Designing a nanobody against a Vibrio DjlA domain protein

A glutamate lies among the nonpolar side chains of a mostly helical site on our target, a co-chaperone DjlA N-terminal domain-containing protein from Vibrio. What should a nanobody offer such a surface? Nothing here comes from a binding experiment: every structure and outcome is computed.

Target sequence: MFIGNLNKDQQGVLLAIAQKLINVDGQVSVEEVAILEQIKLQCDTDVEALSYTEESMITLFPDRRSKVSLLVEILGVAYSDTEYCKQEQDFLTRLASNLSINDDELQKLTDWVTRQLNLVQEVALLMEE

Starting nanobody: QVQLQESGGGLVQAGGSLRLSCTYSGQTSSIVALGWFRQAPGKERETVATISSSGAVTQYADAVKGRFTISRDNAKDTVYLEMNSLKPEDTAVYYCASARQYWYLVIYGNWGQGTQVTVSS

Predicted starting complex, target first:
């Protein structure tokens, strides 16, 4: 949705974070692989997953637009799965902290992503009728 | 639309084997995943096995791991379920389905009519 707000290096870090999130419990579903493929298709040509450190996050994502764009995409990946996962929740909390995004703001973004996923599900049901 | 047609169901004795086939047609470029699902009388439909559109990744329900194999033949637009060591608990109508992606939601929206598999003890 907001991948176009990210430059090539930021897109590479997005891919790396999405891959880490999907592997956090050691199980990768067919659906999660499809999600990663779609993220990569929306990236600029030849973007590959790019190694990063927790300390580099604030430098890599220096402005609010890039931080929020990254978090919304990663939250969308995390909350598209119907299974509860504490490891994913802990990962998201740590990611937001590395971007200096406080818990209240993370909750607002999570609420927005959840509403957006519900709206997408509603329209998808209408399309598949 | 994607259209799907199952075949290969039937009656088999416990311990036996069956191979289900599903051909798909139409807007097949929209398919991100394919799967086999089953529904026993009075039960909810459940996932049996899924496969990515590339064929590289598969996933199985715990109840069928090691006994069932999902595969696909891209040249024939066909997905298969090889079922071995069948048990009476595997008795169900088996459905083939294809998934589209809506943002980060993967939704199985196109379904075949189903094929009956009955495993006698």
């Amino acid at each position: 949705m907001f991948i176009g707000n990210l430059n090539k290096d930021q897109q590479g870090v997005l891919l790396a974070i999405a891959q880490k999130l999907i592997n956090v419990d050691g199980q990768v579903s067919v659906e999660e692989v499809a999600i990663l493929e779609q993220i990569k298709l929306q990236c600029d040509t030849d973007v590959e997953a790019l190694s990063y450190t927790e300390e580099s996050m604030i430098t890599l994502f220096p402005d609010r637009r890039s931080k929020v764009s990254l978090l919304v995409e990663i939250l969308g990946v995390a909350y598209s799965d119907t299974e509860y996962c504490k490891q994913e929740q802990d990962f998201l909390t740590r990611l937001a902290s590395n971007l200096s995004i406080n818990d209240d703001e993370l909750q607002k973004l999570t609420d927005w992503v959840t509403r957006q996923l519900n709206l997408v599900q509603e329209v998808a049901l209408l399309m598949e009728e | 639309q994607v259209q799907l047609q199952e075949s290969g169901g039937g009656l088999v004795q416990a311990g036996g084997s069956l191979r289900l086939s599903c051909t798909y047609s139409g807007q097949t470029s929209s398919i991100v995943a394919l799967g086999w699902f089953r529904q026993a009388p009075g039960k909810e439909r459940e996932t049996v096995a899924t496969i990515s559109s590339s064929g590289a990744v598969t996933q199985y329900a715990d109840a069928v791991k090691g006994r069932f194999t999902i595969s696909r033949d891209n040249a024939k637009d066909t997905v298969y379920l090889e079922m071995n060591s069948l048990k009476p608990e595997d008795t169900a109508v088996y459905y083939c389905a294809s998934a589209r992606q809506y943002w980060y939601l993967v939704i199985y929206g196109n379904w075949g009519q189903g094929t009956q598999v009955t495993v006698s003890s």

Residues are numbered sequentially along each chain, not by an antibody scheme. At the start, the binder's CDR3 reaches that glutamate, target Glu73, and the surrounding helices, while CDR2 lies by target Val30 and Val33. Each mutant is made from the working design, the best so far, and compared with it.

1. What happens when W103G removes a side chain from CDR3? Result: the predicted effect is negative. Binder Trp103 rests against target Met1, Gln116, Leu117 and Val120, whereas glycine holds no lasting contact, and the neighboring binder residues lose touch with target Ser80. The ring probably both covers a largely nonpolar patch and steadies the loop.

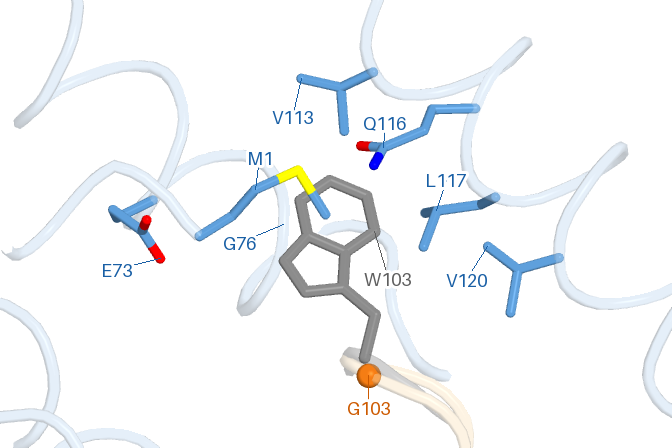
W103G near target Met1, Gln116, Leu117 and Val120, with the old side chain in gray, the new residue in orange and target residues in blue. Only one of the repeated predictions is pictured each time, with dashes for its possible hydrogen bonds; the text counts only contacts that most of the models share.

2. How does T50V, a methyl in place of a hydroxyl in CDR2, fare? Result: the mutant ranks lower. Binder Thr50 only grazes target Val30 and Glu31, while valine settles against Val30. That looks like a reasonable match, so the contacts do not explain the drop.

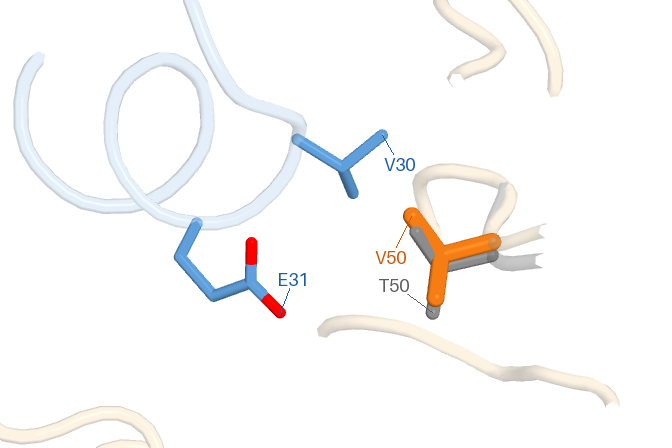
T50V beside target Val30 and Glu31.

3. What does a positive charge in CDR3, Y104R, do? Result: the ranking is about unchanged, and tyrosine stays. Binder Tyr104 hydrogen-bonds to target Glu73 amid Ile35, Ile39, Gly76 and Val77. Arginine forms a salt bridge with Glu73 but gives up Ile35, Val77 and a backbone hydrogen bond to target Ser80. Gains and losses may cancel.

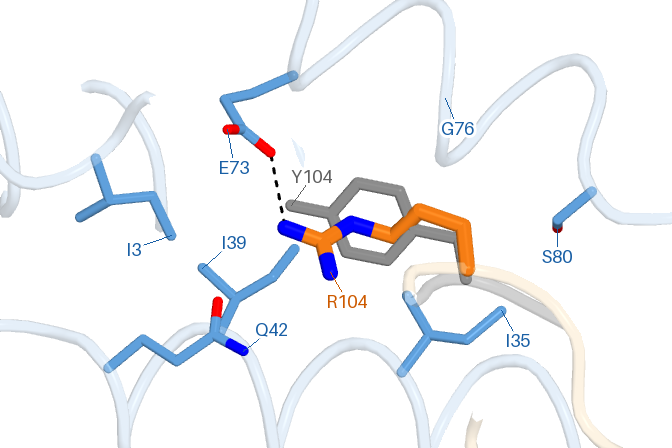
Y104R among target Ile35, Ile39, Glu73, Gly76 and Ser80.

4. And if S52T adds a methyl group in CDR2? Result: the calculation favors it, and it enters the working design. Binder Ser52 hardly reaches target Val30, but threonine lies against both Val30 and Val33, plausibly through the added methyl. Other shifts may contribute, including a new hydrogen bond from binder Ser54 to target Glu37.

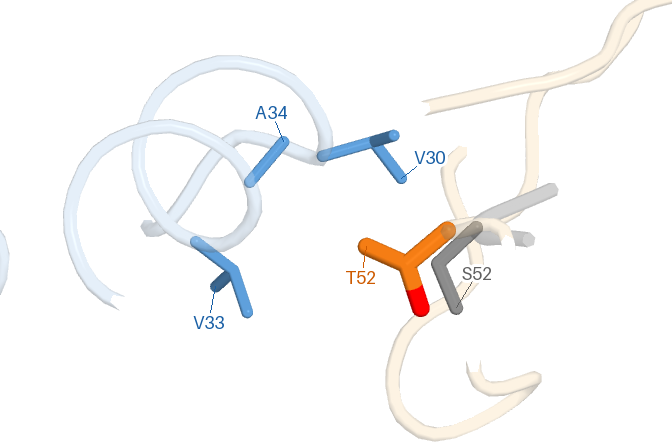
S52T beside target Val30, Val33 and Ala34.

5. What follows when Y108E puts an acid in CDR3? Result: the predicted effect is strongly negative. Binder Tyr108 hydrogen-bonds to target Glu31, while glutamate finds no stable partner. Repulsion between like charges is a likely cause, perhaps along with the loss of the ring.

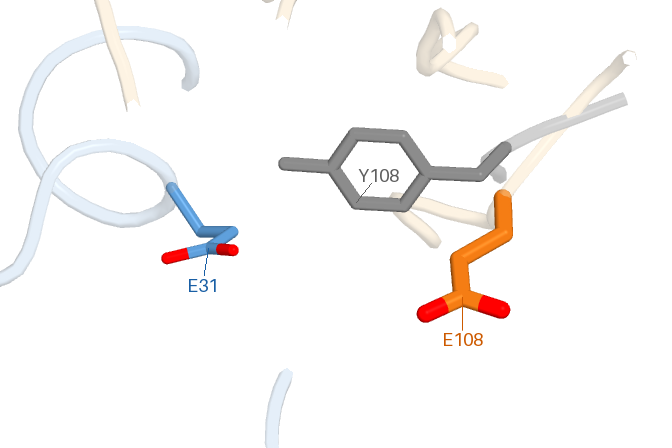
Y108E beside target Glu31.

6. How about lysine in CDR3, Y104K? Result: this mutant ranks higher and becomes the working design. The binder's hydrogen bond to target Glu73 becomes a salt bridge, and lysine stays against target Ile35 and Gly76, though not Ile39 or Val77. A slim hydrocarbon chain with a charged tip seems to suit an acid in nonpolar surroundings.

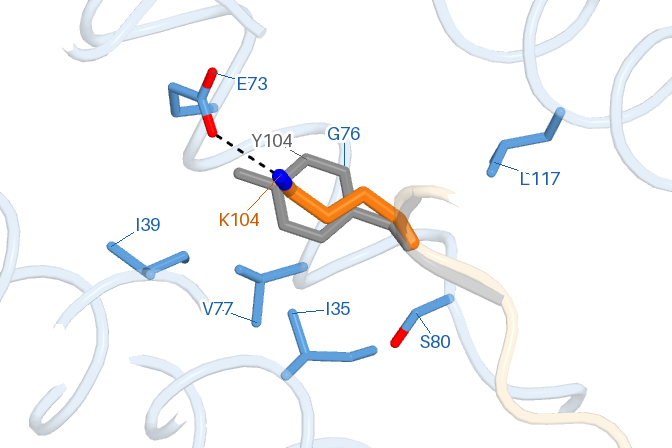
Y104K among target Ile35, Ile39, Glu73, Gly76 and Val77.

7. What comes of trimming CDR2 with V57A? Result: the mutation is predicted to be helpful and is carried forward. Binder Val57 touches target Val30 and Val33, and alanine keeps only Val33. Meanwhile binder Thr52 gains target Ala34, and binder Lys104 gains target Ile39. The smaller residue may let the nanobody seat itself better.

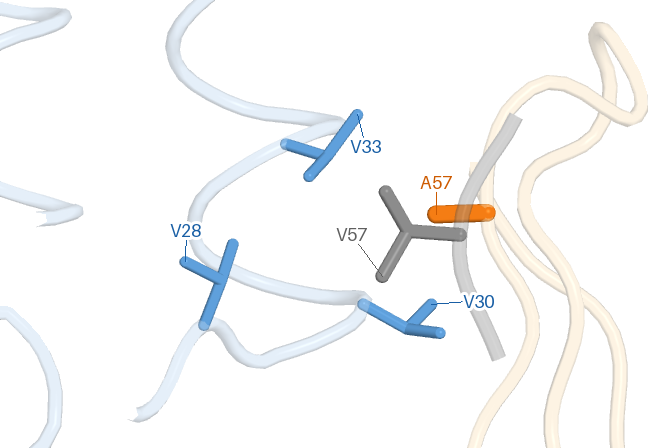
V57A near target Val28, Val30 and Val33.

8. What if W103L replaces the CDR3 tryptophan with a branched chain? Result: the calculation disfavors it. Leucine keeps target Met1, Gln116 and Val120 but misses Val113 and Leu117, which binder Trp103 reaches in the working design. Nonpolar character alone is apparently not enough here.

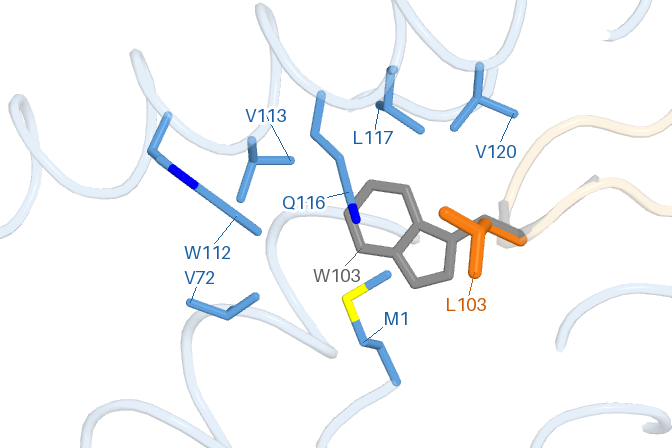
W103L near target Met1, Val113, Gln116, Leu117 and Val120.

9. How does an aromatic ring in CDR2, S54F, compare? Result: it is predicted to be harmful. Binder Ser54 hydrogen-bonds to target Glu37, whereas phenylalanine merely leans on it. A nonpolar ring is probably a poorer neighbor for a carboxylate than a hydroxyl is.

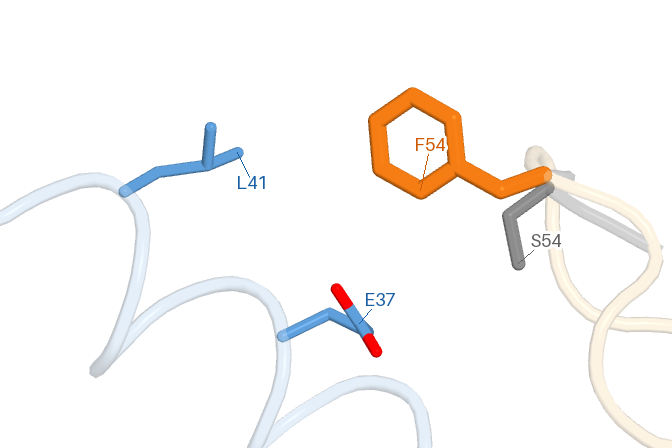
S54F beside target Glu37 and Leu41.

10. What does a short amide in CDR3, Y102N, do? Result: the mutant ranks lower. Binder Tyr102 lies on target Ala124 and Met127 and hydrogen-bonds to Glu128. Asparagine touches only target Val120. It seems too short to supply either the ring's packing or the hydroxyl's bond, and this mutant cannot tell us which matters more.

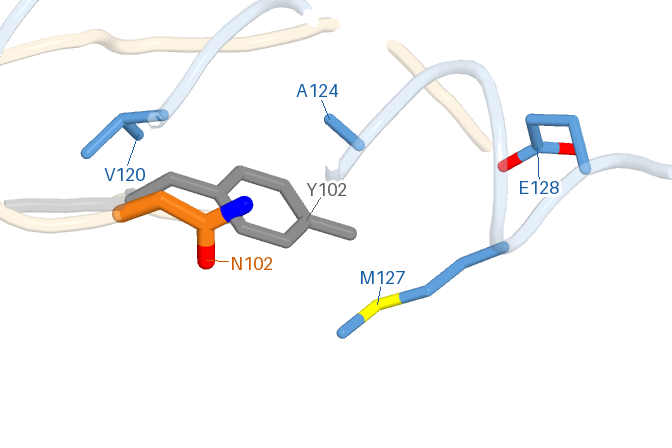
Y102N near target Val120, Ala124, Met127 and Glu128.

11. Where does W103I, which branches closer to the CDR3 backbone, rank? Result: lower than the working design. Of the tryptophan's target partners, isoleucine retains just Met1 and Val120. Taken with glycine and leucine, this suggests that the patch calls for the breadth of the indole ring.

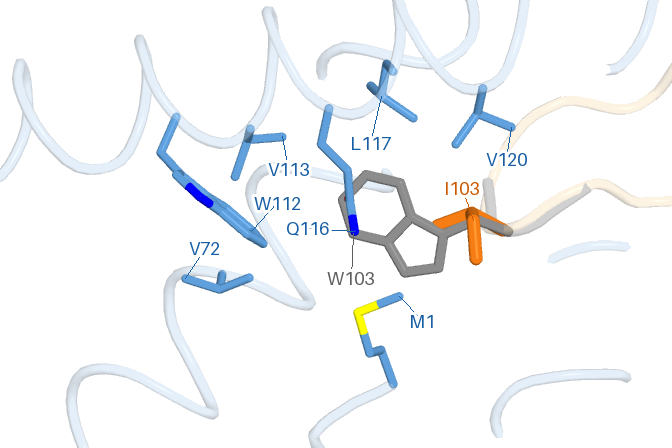
W103I near target Met1, Val113, Gln116, Leu117 and Val120.

12. What happens when K104R exchanges one base for another in CDR3? Result: the predicted effect is negative. Both form a salt bridge with target Glu73, and arginine adds a hydrogen bond to target Gln42. However, it loses target Ile35 and Val77, which binder Lys104 now touches. Shape appears to count alongside charge, in keeping with arginine's earlier tie with tyrosine.

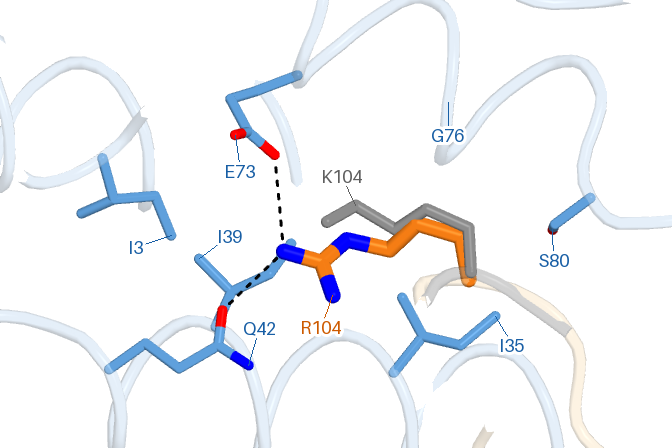
K104R among target Ile35, Ile39, Gln42, Glu73 and Gly76.

13. And a nonpolar residue at the same position, K104L? Result: the calculation strongly disfavors it. Leucine keeps target Ile39 and Gly76, and its backbone bonds to Ser80, but the salt bridge and the contacts with Ile35 and Val77 are gone. Arginine loses the same packing at a smaller cost, so leaving target Glu73 without a polar partner probably explains the larger fall.

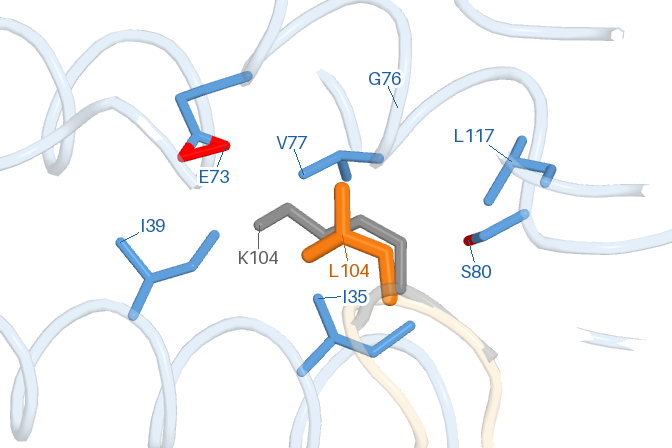
K104L among target Ile35, Ile39, Glu73, Gly76, Val77 and Ser80.

14. What does removing a CDR3 hydroxyl with Y108F do? Result: it is predicted to be harmless but brings no gain, so tyrosine stays. The hydrogen bond to target Glu31 gives way to a faint touch, and binder Lys104 loses target Ile39 and Val77. That bond thus seems dispensable, which points to the added charge or the missing ring as the trouble with Y108E.

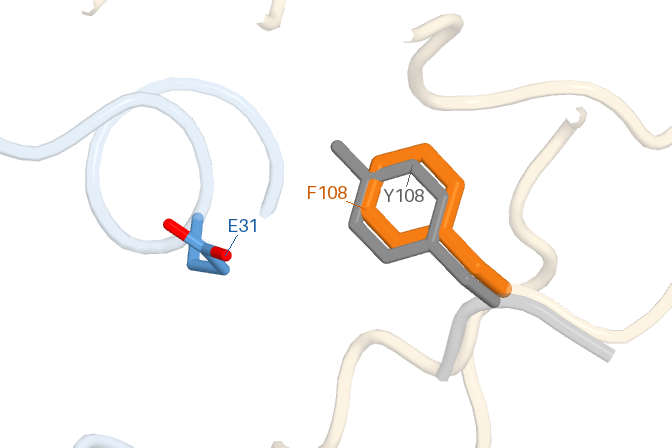
Y108F beside target Glu31.

15. How does Q101L, a hydrocarbon in place of a CDR3 amide, fare? Result: it ranks about level and is not adopted. Binder Gln101 meets target Ile35 and Gln38, and leucine keeps only Gln38. Elsewhere, binder Gln59 gains packing with target Val30, while binder Lys104 loses target Ile39 and binder Tyr108 loses its bond to Glu31. The amide does not appear essential.

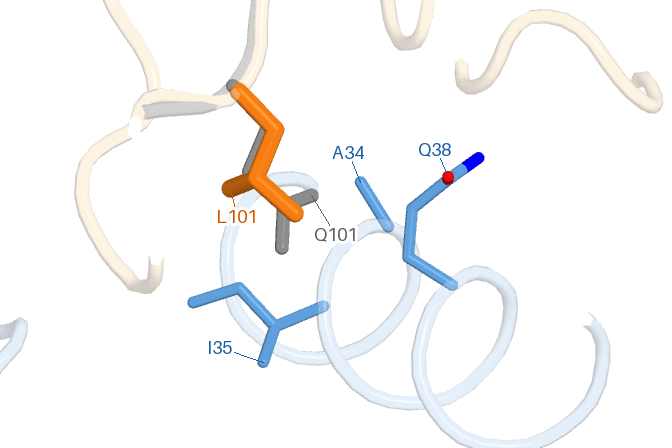
Q101L near target Ala34, Ile35 and Gln38.

16. What if I107F enlarges a CDR3 side chain? Result: the predicted effect is neutral, and isoleucine remains. Binder Ile107 only brushes target Ala124, while phenylalanine covers Ala124, Leu125 and Glu128. In exchange, its neighbors in the loop give up contacts with target Val77, Leu117 and Glu31, which may offset the new packing.

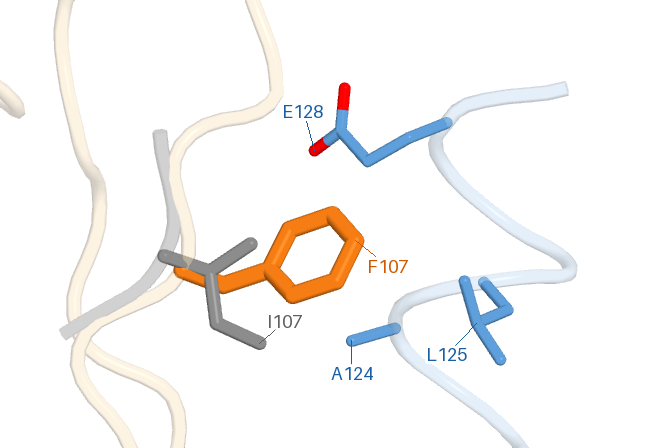
I107F near target Ala124, Leu125 and Glu128.

17. What does a longer polar residue in CDR2, S54Q, bring? Result: it is disfavored by the calculation. Glutamine loses the serine's hydrogen bond to target Glu37 and makes no steady contact of its own, and binder Thr52 slips off target Ala34. Together with S54F, this suggests that a short hydrogen-bond donor fits best.

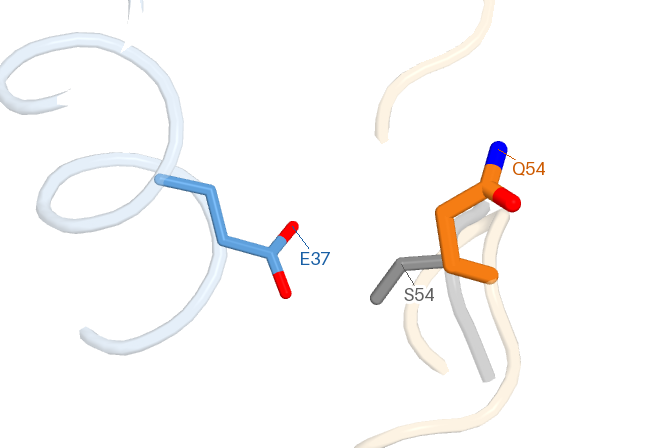
S54Q beside target Glu37.

The best design overall is S52T/V57A/Y104K. It ranks far higher than the starting nanobody, and its interface is predicted with confidence.

Final sequence: QVQLQESGGGLVQAGGSLRLSCTYSGQTSSIVALGWFRQAPGKERETVATITSSGAATQYADAVKGRFTISRDNAKDTVYLEMNSLKPEDTAVYYCASARQYWKLVIYGNWGQGTQVTVSS

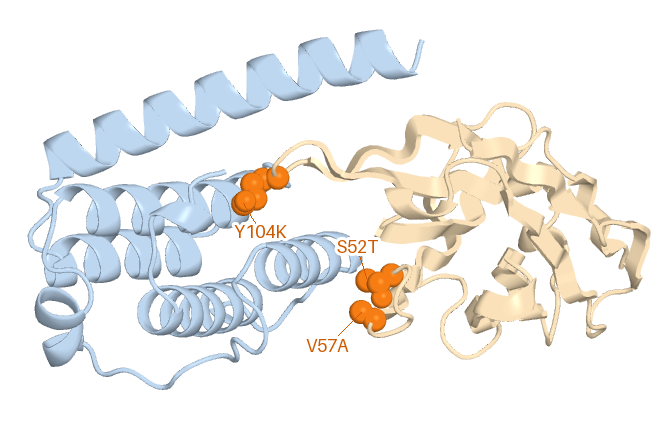
The final complex, with the target in pale blue, the binder in pale orange and the S52T/V57A/Y104K side chains as orange spheres.

So what does this target want from a binder? The predictions favor an interface carried by CDR3. Binder Lys104 pairs with target Glu73 while laying its chain against the surrounding nonpolar residues. Binder Trp103 spreads a broad ring over target Met1, Val113, Leu117 and Val120, and binder Tyr102 combines packing with a hydrogen bond to target Glu128. In CDR2 the predictions favor small side chains: Thr52 and Ala57 against the target's valine patch, Ser54 as a donor to target Glu37, and threonine over valine at position 50.

The calculation argues against smaller residues at binder positions 102 and 103 and bulkier ones at 54. It argues most strongly against a nonpolar residue facing target Glu73 and an acid beside target Glu31. Leucine at binder position 101 and phenylalanine at 107 or 108 are each tolerated without predicted gain, so a new contact is best judged together with whatever it displaces.